# Fitting an antibody to a Streptomyces acyl carrier protein

A phenylalanine sits among glutamates and an aspartate on one helix of a Streptomyces acyl carrier protein, an oily ring in acidic surroundings. This protein is the target for a ranked series of antibody Fv variants.

Target sequence: MDARFTALLRPFLKHTGPDDLTLTPDTDLRALGVDSMQAIELLFAVEDTYGITLPDEELNDTTFATAGSLWRVIAAQLPEEAGERTDDGPVPAPGTGADGRATA

Starting antibody: VH: EVQLVESGAEVKKPGSSVKVSCKASGGSFSSHYMSWVRQAPGQGLEWMGRISPLLDVIRYAQKFQGRVTITADESTSTAYMELSSLRSEDTAVYYCARGEERESGLGFAYWGQGTTVTVSS VL: QSALTQPASVSGSLGQSVTISCTGTSSDVGRYMRVSWYQQHPGKAPNLMIIDTTRASGVSNRFSGSKSGNTASLTISGLQAEDEADYYCSSRANPIETVFGGGTKLTVL

Predicted structure:
Amino acid sequence: MDARFTALLRPFLKHTGPDDLTLTPDTDLRALGVDSMQAIELLFAVEDTYGITLPDEELNDTTFATAGSLWRVIAAQLPEEAGERTDDGPVPAPGTGADGRATA
Amino acid sequence: EVQLVESGAEVKKPGSSVKVSCKASGGSFSSHYMSWVRQAPGQGLEWMGRISPLLDVIRYAQKFQGRVTITADESTSTAYMELSSLRSEDTAVYYCARGEERESGLGFAYWGQGTTVTVSS
Amino acid sequence: QSALTQPASVSGSLGQSVTISCTGTSSDVGRYMRVSWYQQHPGKAPNLMIIDTTRASGVSNRFSGSKSGNTASLTISGLQAEDEADYYCSSRANPIETVFGGGTKLTVL
């Protein structure tokens, strides 16, 4: 799982602070407060962040069970570095930020 | 409790630019989307764009692409919207808006008071 | 880019119920199927009433949201004079854009 995905995921999880949770592929999303309502919010954030559309068949309880299961579905939709990416959706928003803002 | 305070009203000439600020207090600033929504007199609400400072994501409505720039300054918890090449049709109230904790982009629970921008010759 | 269609106006008498519809005009609206509802009184910022079918904090239980297919509905029961306002629905139209419906003016008779 890359750092951008873990940063995206943290605000959707119940815990005492944004940085006090160590995320692993086995992290149980439902146990940390991602119910069906929150899963739709998380889907929105994923598709917005990566500029992708997750396949409808992947929008199920298995996909949203753990951080790892969600990441695998996301990663499968990301273009390979070696070629020009073309899709029907928006362009990914890489680490370019607003004026005067930096991303760690 | 989240509060959003916008900059004061502005009167602008056609062809110029306006930059509206939105200072947030309460809650986390960087981990939430901030959206900009405008409303022309007697008209409906119109979404302009959003920013997520944490994710370094900036999105614009197609209508405003090329004329709008949305930025944020985490050190001051302030978002900005700049609209260039102003026309009389850009006369509107400009709102900043954001959701609750653990929600992003689907519901705007918090709104600024609105900034009136008047574009006249 | 998808639009959300609302009736331009609805009316009801004090104590009655009214329903305001919000219909998506593309398959992308159906995919996201979460519509938020806002009440706006003249000269004021919009006020969030409903996200999907859940009332926002502090909102009277006279307001309820429902959905079926590509249509969401806001129902206001026990109409009161202060319910007279403009009502907007909002949803994601695609991975980038959020859209608002054209608004519905509610008149309380």

Structures and outcomes alike are computed, not measured: each verdict reflects how a prediction model scores that variant's interface. Every round makes replacements in the reference, the best design so far. Antibody residues are marked heavy or light, and all others belong to the target. Numbering runs sequentially along each chain rather than following an antibody scheme.

At the start, light R92 lies against that phenylalanine, F44. Heavy Y33, R50 and R59 gather around the target's D48, while light R31 and Y32 meet its E47.

1. What does heavy E103L do? The original glutamate, in CDR-H3, presses against E41, another negative charge. The variant is superior by the score and becomes the reference. The pose shifts and the leucine settles on P11 and F12, while heavy R102 and heavy S104 each lose an earlier hydrogen bond. Trading charge repulsion for nonpolar contact probably outweighs those losses.

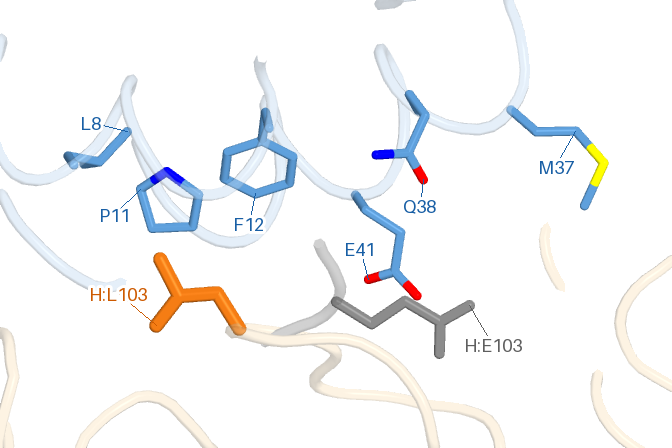
Heavy E103L near target P11, F12 and E41, with the old side chain gray, the new one orange and target residues blue. Each close-up shows one of several predicted models, with close polar atoms joined by dashes; some don't hold up in repeat predictions, and the text doesn't count them.

2. How does light R31K compare? This CDR-L1 arginine forms salt bridges with E47 and D56 and a hydrogen bond to the backbone of L54. By the score, lysine is inferior, so arginine stays. Of those contacts only the D56 bridge remains, and the pose moves, costing CDR-H3 its hydrogen bonds to E41. A lone amine probably cannot span the partners that arginine's broad tip reaches.

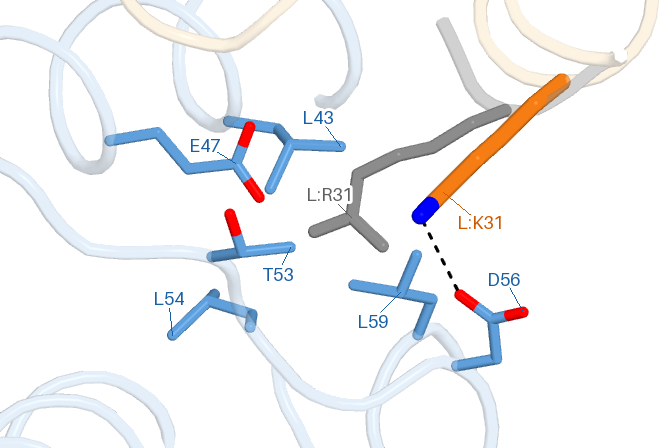
Light R31K with target E47, L54 and D56.

3. What comes of light R31G + light M33I? The arginine holds E47, D56 and the L54 backbone, while the nearby methionine only grazes I40. The pair is far inferior by the score and is dropped. The model cannot place this antibody reliably. Lost salt bridges may matter in this reference, but the two replacements' effects cannot be separated.

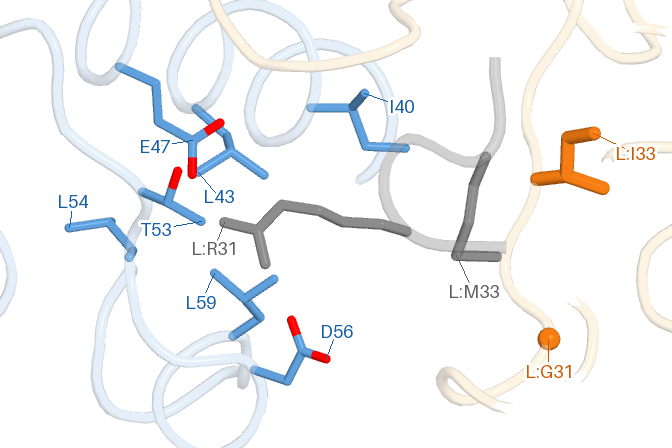
Light R31G + light M33I laid onto the reference pose, near target I40, E47 and D56.

4. Where does heavy L54Q + light R92L rank? The CDR-H2 leucine just brushes P11, and the CDR-L3 arginine rests on F44 and hydrogen-bonds to its backbone. The score puts this variant far below the reference, which stands. No dependable pose emerges. The arginine has more contact to lose, though either replacement could be responsible.

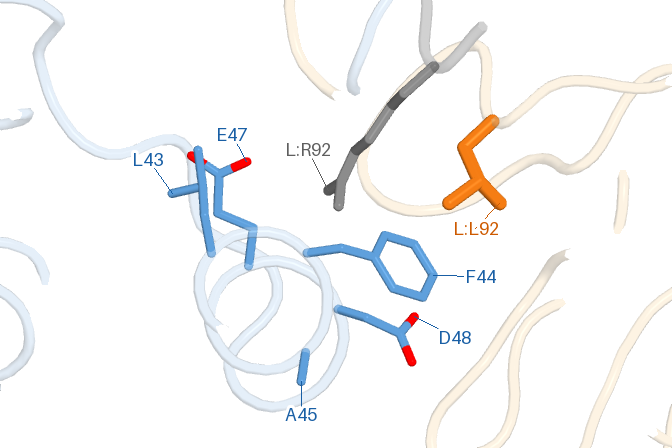
Light R92L beside target F44, E47 and D48.

5. What happens with heavy R50I + heavy R59K + light Y32W? Both CDR-H2 arginines form salt bridges with D48, and heavy R59 also bonds to its backbone. The CDR-L1 tyrosine hydrogen-bonds to E47. This combination is far inferior by the score and is set aside. Its placement is uncertain. Disturbed charge pairing around D48 is a plausible cause, but the bulkier tryptophan could contribute.

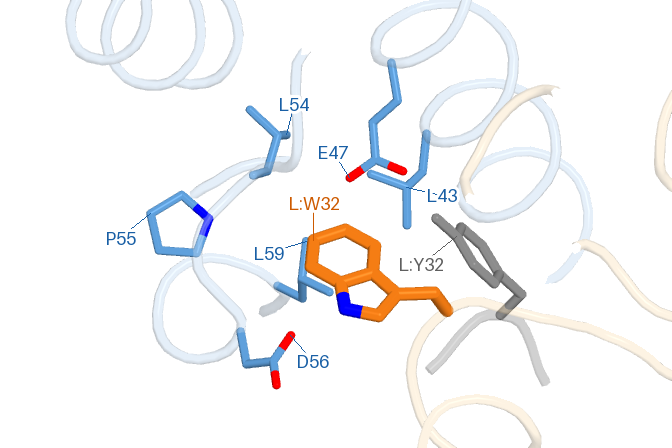
Light Y32W laid onto the reference pose, near target L43, E47 and L59.

6. How does heavy E do in place of tyrosine, as heavy Y33E? This CDR-H1 tyrosine leans on D48 and hydrogen-bonds to it. Glutamate proves far inferior by the score, so the tyrosine is retained. There is no trustworthy pose to inspect, but removing a ring and putting a negative charge beside an aspartate would be expected to weaken binding.

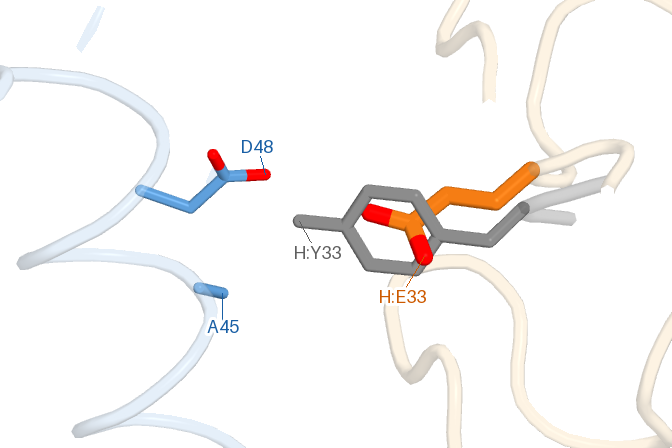
Heavy Y33E with target A45 and D48.

7. What is the effect of heavy R50M alone? The arginine's contact is its salt bridge with D48. The result is far inferior by the score, and the reference is unchanged. The model finds no convincing arrangement. Methionine is long and flexible but neutral, which suggests that this position needs the positive charge.

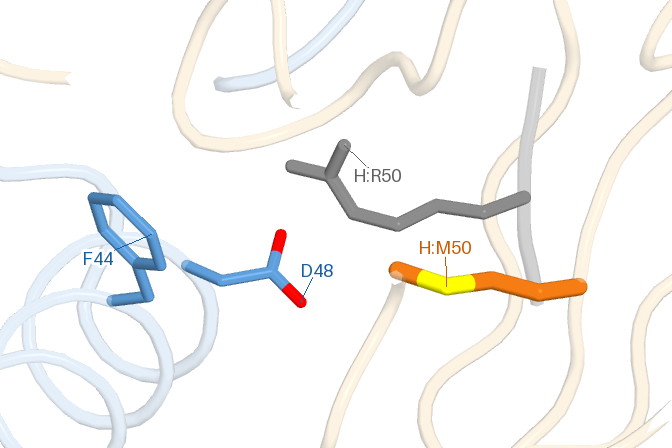
Heavy R50M near target F44 and D48.

8. How does heavy R102I fare? In the reference, this CDR-H3 arginine lies against P11. Isoleucine is inferior by the score and is not kept. It still touches P11, but the pose shifts and heavy R59 no longer nestles against D48. The cost may come from that wider rearrangement, since the local contact explains little.

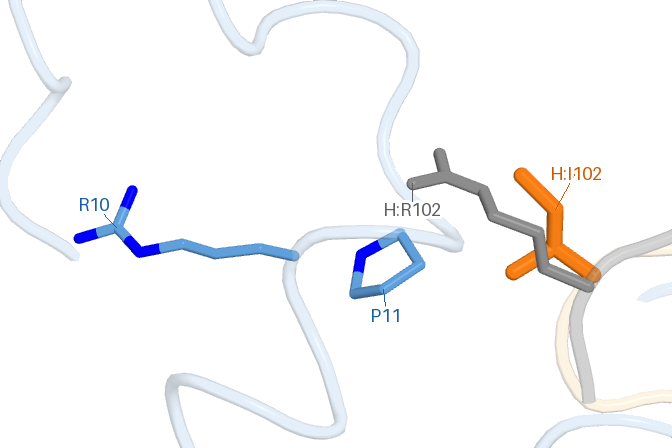
Heavy R102I beside target R10 and P11.

9. What about light R31N? The arginine links E47, D56 and the L54 backbone. By the score, asparagine is far inferior and goes no further. Its pose is unresolved. A short, neutral amide cannot make salt bridges, and together with lysine's milder setback this suggests that the current reference relies on charge and reach here.

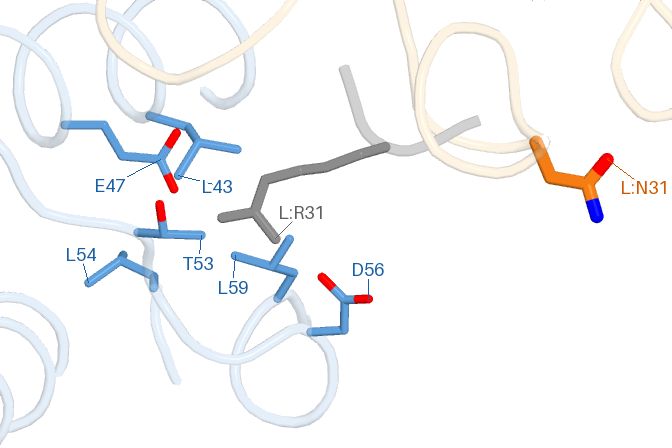
Light R31N laid onto the reference pose, with target E47, L54 and D56.

10. What follows from heavy D56G? This CDR-H2 aspartate has no consistent contact with the target. The variant is inferior by the score, leaving the aspartate in place. Glycine finds no regular partner either, so contacts do not explain the result. A looser loop is one possibility.

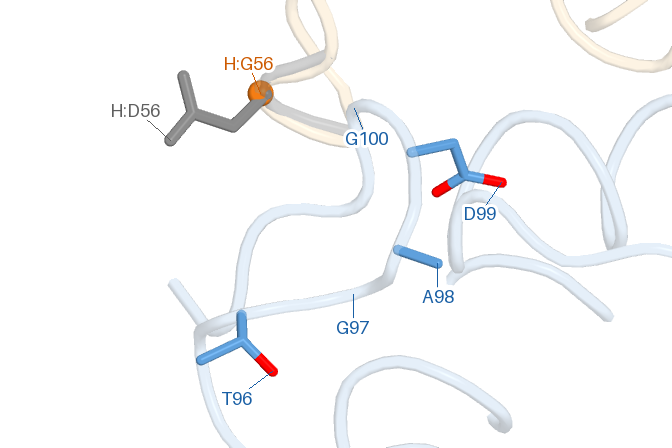
Heavy D56G with target residues T96 through G100.

11. Where does heavy G105L + light R34I land? The CDR-H3 glycine hydrogen-bonds to E41 through its backbone, and the CDR-L1 arginine rests on I40. The pair is far superior by the score, and both replacements enter the reference. The leucine now meets F44, while the isoleucine touches I40 and F44. Burying the ring between nonpolar side chains probably drives the gain, though neither replacement can take sole credit.

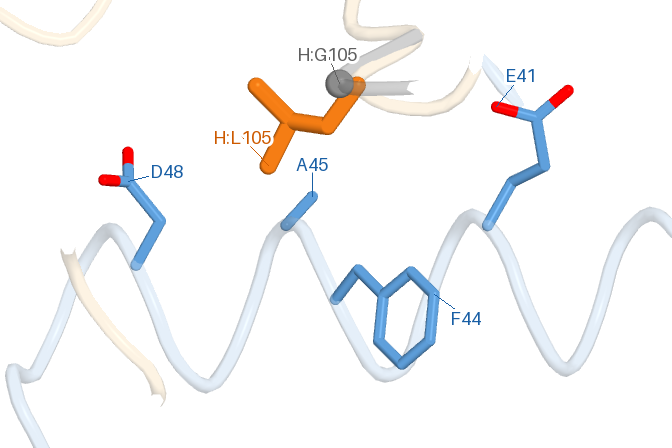
Heavy G105L near target E41, F44 and D48.

12. What does heavy L106I + light R31G + light I96T bring? The CDR-H3 leucine touches E41 and F44, the arginine still holds E47, D56 and L54, and the CDR-L3 isoleucine has no lasting partner. Superior by the score, this variant becomes the reference. Heavy I106 adds M37 to its position's contacts, light T96 meets D48, and light G31 makes no stable contact. Light R92 gains a salt bridge with E47, while heavy Y33 loses its hydrogen bond to D48 and light P95 leaves T53. Light R31G also appears in round 3, with a different companion and reference. The added packing around F44 and the new E47 bridge may now make light R31 dispensable, but nothing shows that glycine itself helps.

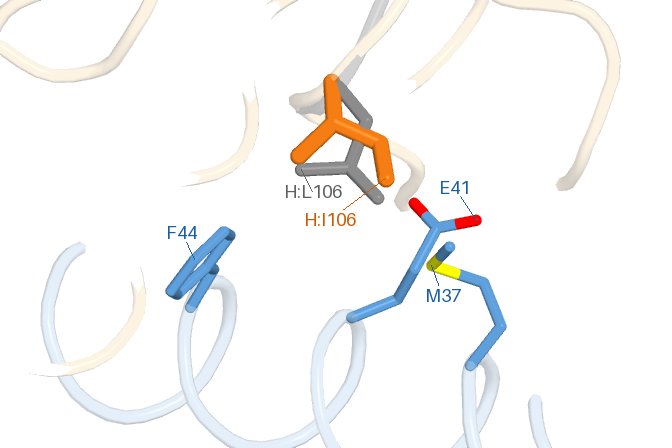
Heavy L106I with target M37, E41 and F44.

13. How does heavy L55K + heavy D56R + light R92G turn out? The CDR-H2 leucine sits on A7 and L8, the neighboring aspartate skims R4, and the CDR-L3 arginine engages F44 and E47. The trio is far inferior by the score and is discarded. The model settles on no reliable complex. Putting charge on a nonpolar patch, bringing arginine near R4 and stripping a side chain from F44 could each contribute.

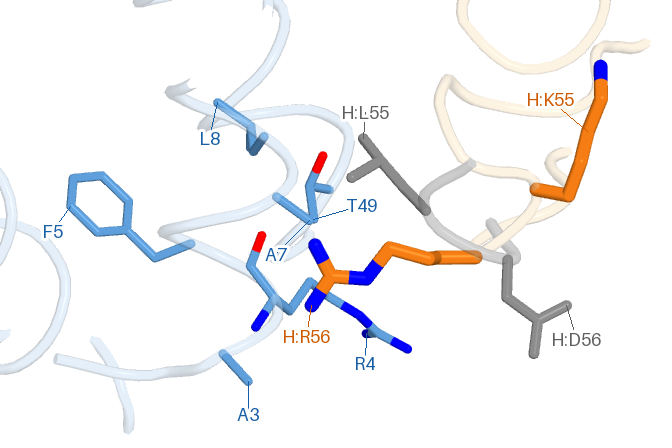
Heavy L55K + heavy D56R laid onto the reference pose, near target R4, A7 and L8.

14. What changes with heavy L103F? The leucine fits against L8, P11 and F12. Phenylalanine is inferior by the score, so leucine remains. The ring touches the same residues, leaving no obvious explanation in the contacts. Its larger, flatter shape may suit the patch less well.

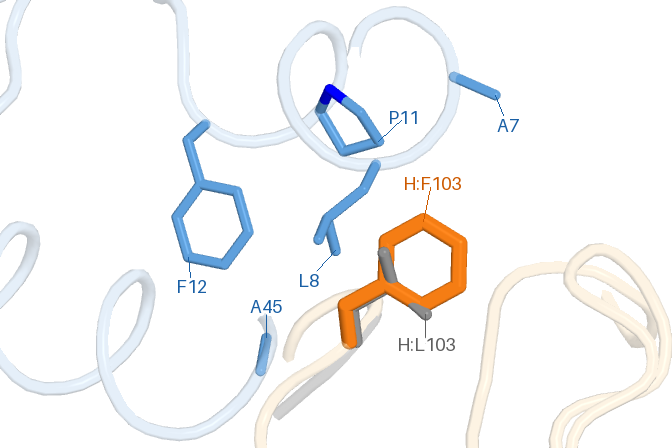
Heavy L103F, with the reference antibody laid onto the new pose, near target L8, P11 and F12.

15. How does heavy R50Y measure up? The arginine still forms its salt bridge with D48. Tyrosine is far inferior by the score and is not adopted. It hydrogen-bonds to D48, but the pose shifts: heavy L55 leaves A7, and heavy V57 and heavy R59 lose contacts with T49. As with methionine, a neutral side chain seems unable to stand in for the charge.

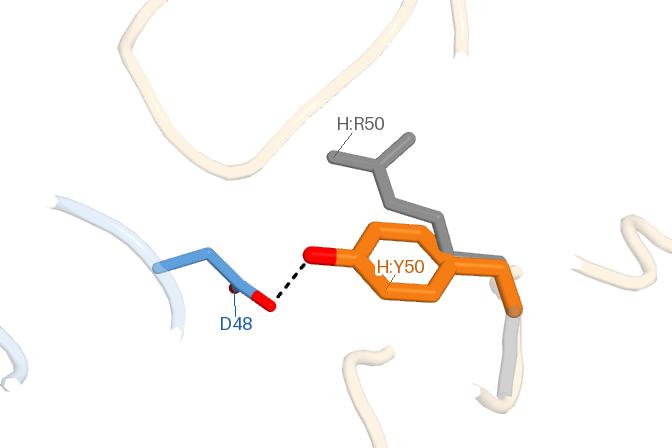
Heavy R50Y, with the reference antibody laid onto the new pose, beside target D48.

The best design overall is the reference from round 12, which is far superior to the start by the score and has a confidently predicted interface. It carries heavy E103L + G105L + L106I and light R31G + R34I + I96T.

Final antibody: VH: EVQLVESGAEVKKPGSSVKVSCKASGGSFSSHYMSWVRQAPGQGLEWMGRISPLLDVIRYAQKFQGRVTITADESTSTAYMELSSLRSEDTAVYYCARGEERLSLIGFAYWGQGTTVTVSS VL: QSALTQPASVSGSLGQSVTISCTGTSSDVGGYMIVSWYQQHPGKAPNLMIIDTTRASGVSNRFSGSKSGNTASLTISGLQAEDEADYYCSSRANPTETVFGGGTKLTVL

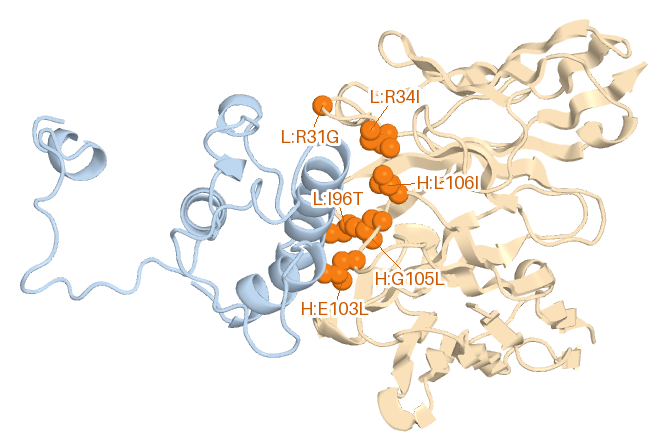
The whole final complex, with the target pale blue, the antibody pale orange and side chains that differ from the start as orange spheres.

For this target, the predictions favor nonpolar cover over F44 and positive charge facing E47 and D48. Heavy L105, heavy I106 and light I34 surround the ring with aliphatic side chains, joined by aromatic light Y32 and by light R92, which also pairs with E47. Heavy R50 and heavy R59 supply arginines for D48, with the clearest evidence for heavy R50. The patch formed by A7, L8, P11 and F12 takes leucines at heavy 55 and 103, and arginine is preferred to isoleucine at heavy 102.

The predictions disfavor acidic side chains facing E41 or D48, neutral replacements for heavy R50, phenylalanine at heavy 103 and glycine at heavy 56. They tolerate the loss of light R31 only in a design where F44 is more fully covered and another arginine reaches E47.